Target, the addiction module toxin RelE from Coriobacteriaceae: MAYKLEILESARRDEEDIVRYLARDAGSPAAALKFMDELDARAHSIQLSPFSRPLCLDASLAEAGYRSFAIMSYVVLYLVKEDTVYIARIFHQRQDYAGYVYVDESN

Starting antibody Fv: VH: QITLKESGPTLVKPTQTLTLTCTFSGFSRSLSSNVMSWIRQPPGKALEWLALILTRKANINNPSLKSRLTVTKDTSKNQVVLTMTNMDPVDTATYYCARMTATLGSDYWGQGTLVTVSS VL: DIQMTQSPSSLSTSVGDRVTITCRASQGTDNYLAWYQQKPGKAPKLLIYETSMRHSGVASRFSGSGSGTDFTFTISSLQPEDVATYFCQQLSDKSFTFGQGTKLEIK

The site is largely helical. It combines hydrophobic target residues, including Val19, Leu33, Met36, Leu39 and the strand residues Leu5 and Ile7, with charged ones such as Glu16, Arg20 and Asp40. Antibody residues are marked VH or VL and numbered sequentially along each chain; unmarked residues belong to the target. All structures and binding effects here come from a computational model, and none has been measured.

What does aspartate in place of VH Lys57 do to the starting design?

Prediction: Affinity is expected to stay about the same. The lysine, in CDR-H2, only grazes Glu16, Arg20 and Arg24. Aspartate brings a negative charge close to that of Glu16, with little apparent cost. The starting Fv remains the working design.

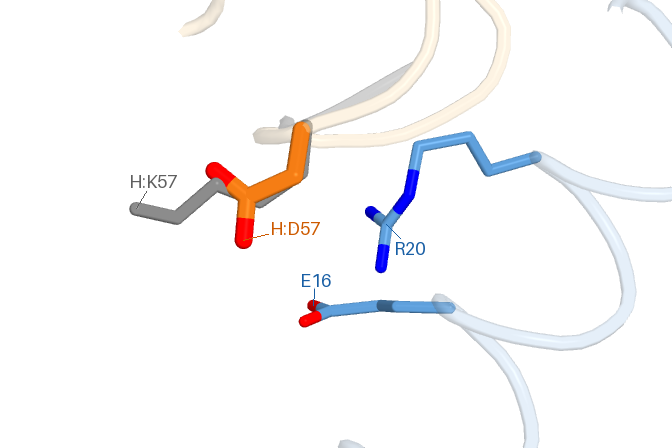
Aspartate in place of VH Lys57 near Glu16 and Arg20, with the old side chain gray, the new one orange and target residues blue. Here and below, any dashes link polar atoms that lie close in one sampled model; some don't hold up in repeat predictions, and the text doesn't count them.

How does isoleucine in place of VH Leu104 fare?

Prediction: This mutant is predicted to bind more weakly and is set aside. The CDR-H3 leucine rests against Ala30 and Leu33, whereas isoleucine keeps only Leu33. Branching nearer the backbone may make it harder to span both.

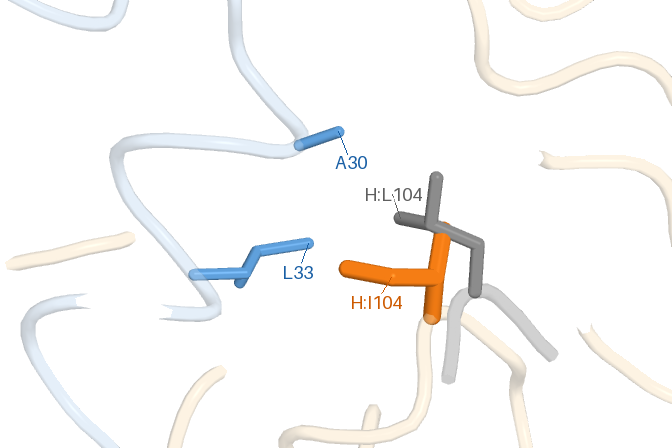
Isoleucine in place of VH Leu104, beside Ala30 and Leu33.

What follows from serine in place of VH Lys57?

Prediction: The substitution is expected to enhance affinity and enters the working design. Where lysine made glancing contact, serine forms hydrogen bonds to Glu16 and Arg20. A small hydroxyl group can both donate and accept, which may suit these oppositely charged neighbors better than lysine or aspartate does. Elsewhere, VH Ser32 gains a backbone hydrogen bond to Asp40.

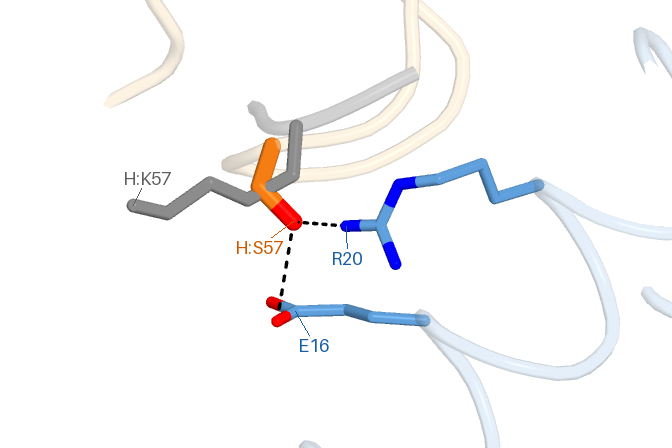
Serine in place of VH Lys57, with Glu16 and Arg20.

What happens with isoleucine in place of VH Leu104 and tryptophan in place of VL Tyr32?

Prediction: Weaker binding is predicted, and neither is kept. Isoleucine now has no lasting target contact, while the CDR-L1 tryptophan lies against Ala30 as tyrosine did. VH Ala58 also loses contact with Arg20. Isoleucine was already unfavorable alone, so tryptophan's own effect is unclear.

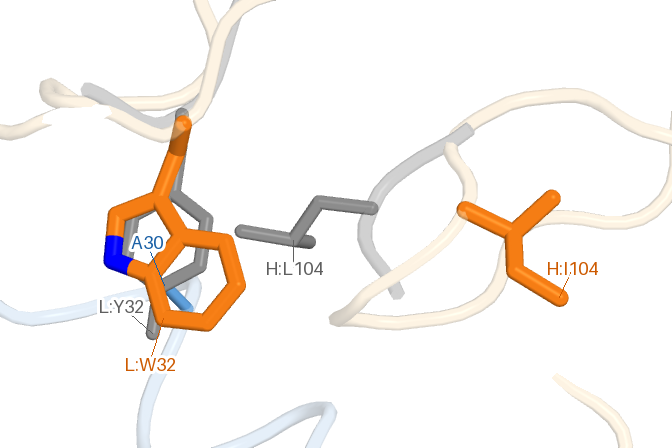
Isoleucine in place of VH Leu104 and tryptophan in place of VL Tyr32 near Ala30, with the old binder overlaid on the new pose.

What about proline in place of VH Asn34 with histidine in place of VH Leu104?

Prediction: Little change in affinity is expected, and the working design stands. Neither residue at VH 34 engages the target steadily. Histidine preserves leucine's contacts with Ala30 and Leu33, suggesting that reaching both matters more than being aliphatic.

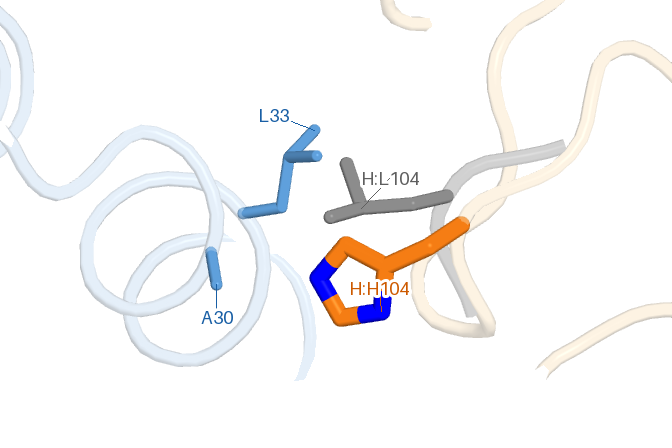
Histidine in place of VH Leu104, beside Ala30 and Leu33.

How does binding respond to lysine in place of VH Ser32 and serine in place of VH Thr101?

Prediction: The pair is expected to reduce affinity and is dropped. In CDR-H1, lysine gives up serine's hydrogen bond to Glu15 and its backbone bond to Asp40, perhaps because it is too long for the space. VH 101 skims Leu33 either way, but neighboring VH Ala102 loses its contact there. Either substitution could contribute.

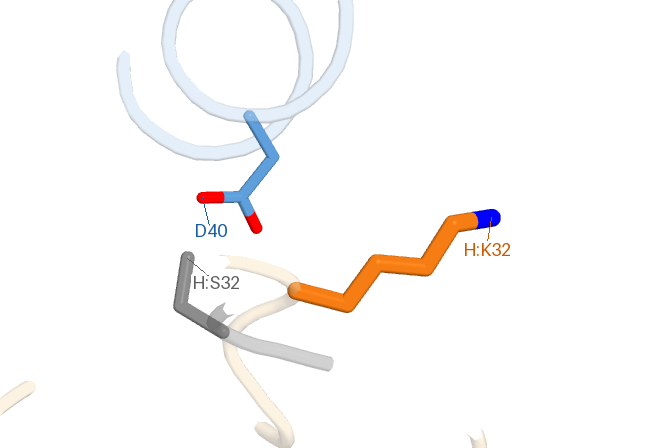
Lysine in place of VH Ser32, with Asp40 drawn and the old binder overlaid on the new pose.

What is the effect of leucine in place of VH Arg29 and tryptophan in place of VH Thr101?

Prediction: This mutant is predicted to bind far more weakly and is discarded. The model cannot place it reliably on the target. The old contacts explain little: in the working design, the arginine has no stable partner and the threonine only brushes Leu33. Tryptophan might crowd CDR-H3, but its effect is not isolated.

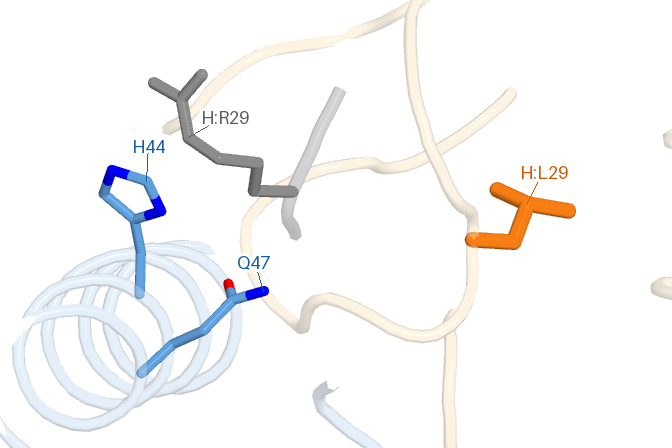
Leucine in place of VH Arg29, superimposed on the earlier design's pose near His44 and Gln47.

What comes of arginine in place of VH Leu54?

Prediction: A large loss of affinity is expected, so leucine stays. This CDR-H2 residue sits on the hydrophobic patch around Val19, Leu33 and Met36, and with arginine no dependable binding arrangement emerges. Burying a long, charged side chain on that surface is probably costly.

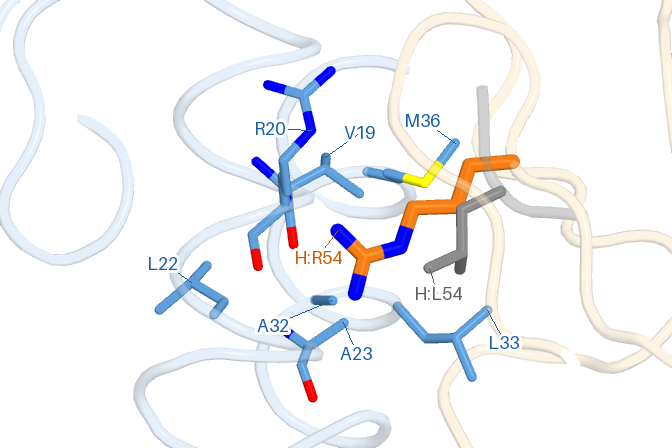
Arginine in place of VH Leu54, superimposed on the earlier design's pose near Val19, Leu33 and Met36.

How does aspartate in place of VH Leu31 affect binding?

Prediction: It is expected to reduce affinity and is not retained. The CDR-H1 leucine nestles among Leu5, Ile7, Leu39 and Ala43 and makes a backbone hydrogen bond to Asp40. Aspartate holds none of these contacts, plausibly because a carboxylate prefers water to a nonpolar pocket.

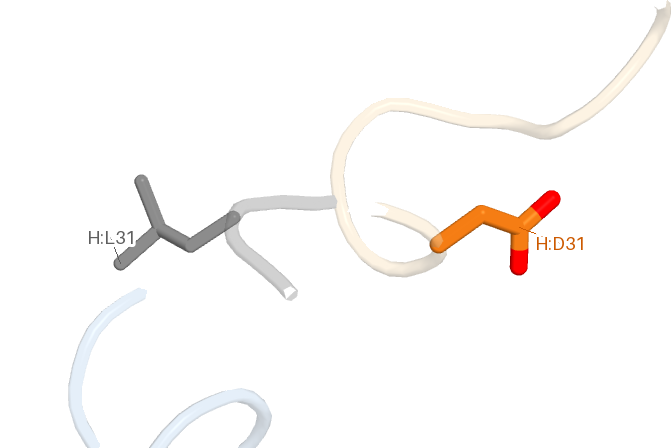
Aspartate in place of VH Leu31, with the old binder overlaid on the new pose.

What do proline in place of VH Ser30 and threonine in place of VH Ser32 do together?

Prediction: The mutant is predicted to bind more tightly and becomes the working design. Proline lies against Asp40 and His44, where serine only grazed Asp40. Threonine loses the Glu15 hydrogen bond but keeps the backbone bond to Asp40, adds a side-chain bond to it, and fits against Met36, Leu39 and Asp40. Elsewhere, VH Arg29 gains a salt bridge to Asp40, and VL Lys94 a hydrogen bond to the Arg24 backbone. Proline may steady the loop while threonine's methyl group fills space, though their shares cannot be separated.

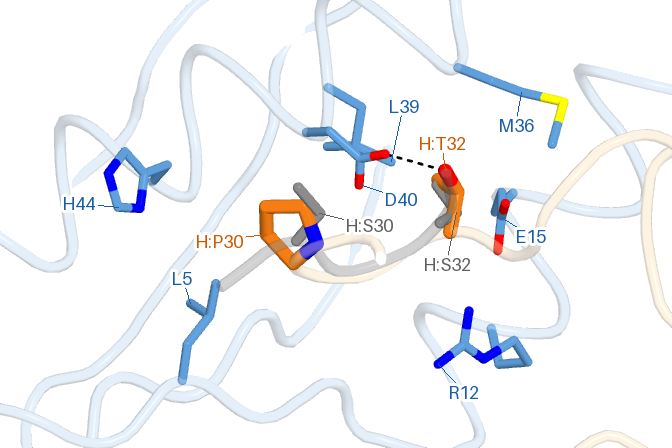
Proline in place of VH Ser30 and threonine in place of VH Ser32, near Met36, Leu39, Asp40 and His44.

What results from glutamine in place of VH Leu54 and methionine in place of VH Arg56?

Prediction: Much weaker binding is predicted, and both are rejected. No trustworthy complex is obtained. The leucine covered Val19 and Met36, while the arginine only lightly touched Glu16. Together with the earlier arginine mutant, this suggests that VH 54 needs a nonpolar side chain, although methionine may also contribute.

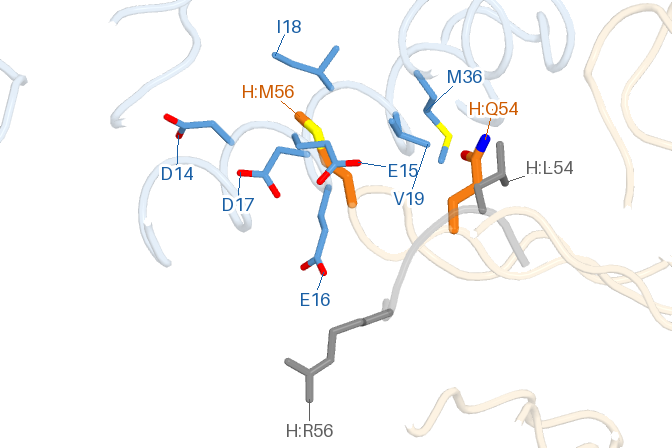
Glutamine in place of VH Leu54 and methionine in place of VH Arg56, superimposed on the earlier design's pose near Glu16, Val19 and Met36.

How do valine in place of VH Ala58 and glycine in place of VL Asp93 fare?

Prediction: Together they are expected to enhance affinity, and both are carried forward. Valine meets Val19 and Arg20 as alanine did, perhaps covering them more fully. In CDR-L3, aspartate had no persistent contact, and glycine just reaches Gly27 and Pro29. These small differences do not reveal which substitution is responsible.

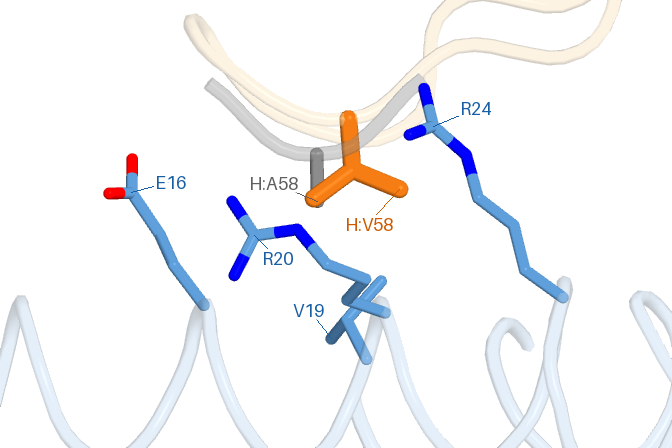
Valine in place of VH Ala58, with Glu16, Val19, Arg20 and Arg24.

What happens with valine in place of VH Leu31 and asparagine in place of VH Met100?

Prediction: Expected affinity is essentially unchanged, so neither is adopted. Valine keeps Leu5, Ile7, Leu39 and the backbone hydrogen bonds to Arg12 and Asp40, but falls short of Ala43 and Ile87. Asparagine loses methionine's contact with Leu33. A new contact between VH Thr32 and Glu15 may partly compensate.

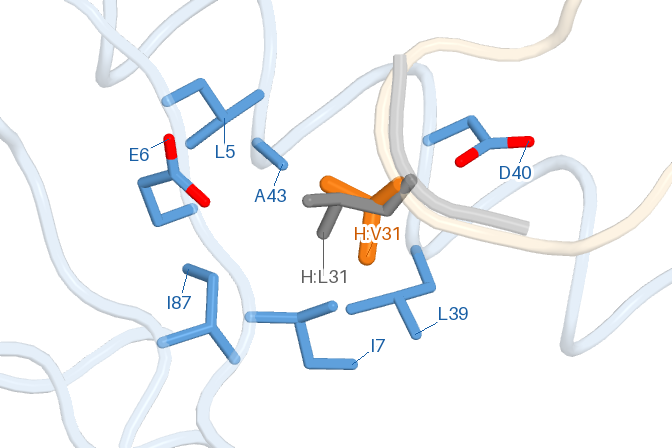
Valine in place of VH Leu31, among Leu5, Ile7, Leu39, Ala43 and Ile87.

What does leucine in place of VH Val35 do?

Prediction: The mutant is predicted to bind more weakly, so valine remains. Both side chains touch Leu33 and Met36, but the surroundings shift. VH Arg29 loses a salt bridge to Asp37, VH Pro30 its contact with Asp40, and VH Leu31 its backbone bond to Arg12. New contacts, including VH Leu52 with Leu33, apparently do not make up for this. The extra bulk may displace CDR-H1.

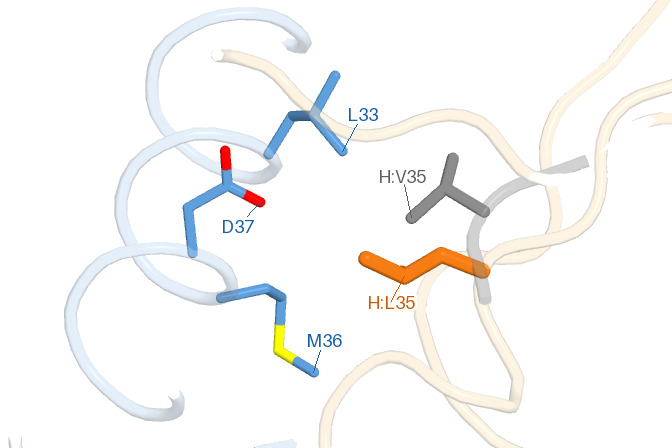
Leucine in place of VH Val35, beside Leu33, Met36 and Asp37.

What about valine in place of VH Leu31 with serine in place of VL Lys94?

Prediction: Binding is predicted to be about as tight as before, and the working design is unchanged. Valine retains Ile7, Leu39 and the backbone bonds but loses Leu5, Ala43 and Ile87. Serine trades lysine's bond to the Arg24 backbone for faint contact with Ala23, Gly27 and Pro29, and VH Met100 leaves Leu33. The contacts do not explain why these losses cost so little.

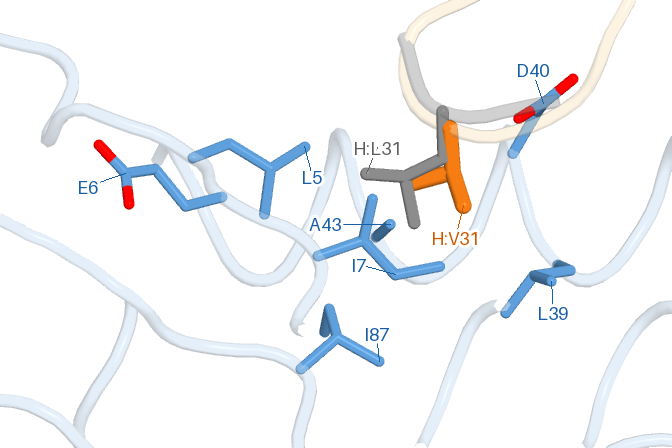
Valine in place of VH Leu31, with Leu5, Ile7, Leu39 and Asp40.

The best design overall carries VH Pro30, VH Thr32, VH Ser57, VH Val58 and VL Gly93. It is predicted to bind far more tightly than the starting Fv, with a confidently modelled interface.

Its sequence: VH: QITLKESGPTLVKPTQTLTLTCTFSGFSRPLTSNVMSWIRQPPGKALEWLALILTRSVNINNPSLKSRLTVTKDTSKNQVVLTMTNMDPVDTATYYCARMTATLGSDYWGQGTLVTVSS VL: DIQMTQSPSSLSTSVGDRVTITCRASQGTDNYLAWYQQKPGKAPKLLIYETSMRHSGVASRFSGSGSGTDFTFTISSLQPEDVATYFCQQLSGKSFTFGQGTKLEIK

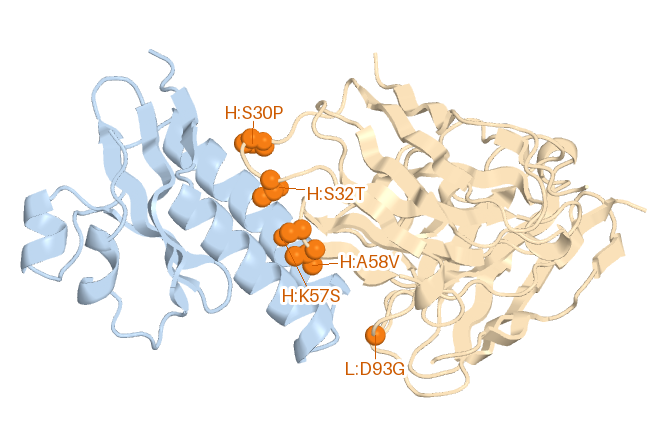
The whole final complex, with the target pale blue, the binder pale orange and side chains that differ from the start as orange spheres.

The predictions favor a binder that covers this target's hydrophobic patches with well-fitted side chains. That means leucine at VH 54 over Val19, Leu33 and Met36, valine at VH 35, and a nonpolar residue at VH 31 near Ile7 and Leu39, where leucine serves and valine appears tolerated. VH 104 does best when it reaches both Ala30 and Leu33, as leucine and histidine do.

Around this core, they favor serine at VH 57 to bridge Glu16 and Arg20, and proline at VH 30 paired with threonine at VH 32 against Asp40. Valine at VH 58 and glycine at VL 93 are likewise supported only as a pair. The predictions argue against arginine at VH 54, aspartate at VH 31, leucine at VH 35 and isoleucine at VH 104. With less certainty about the individual cause, they also disfavor glutamine at VH 54, lysine at VH 32, and leucine at VH 29 combined with tryptophan at VH 101.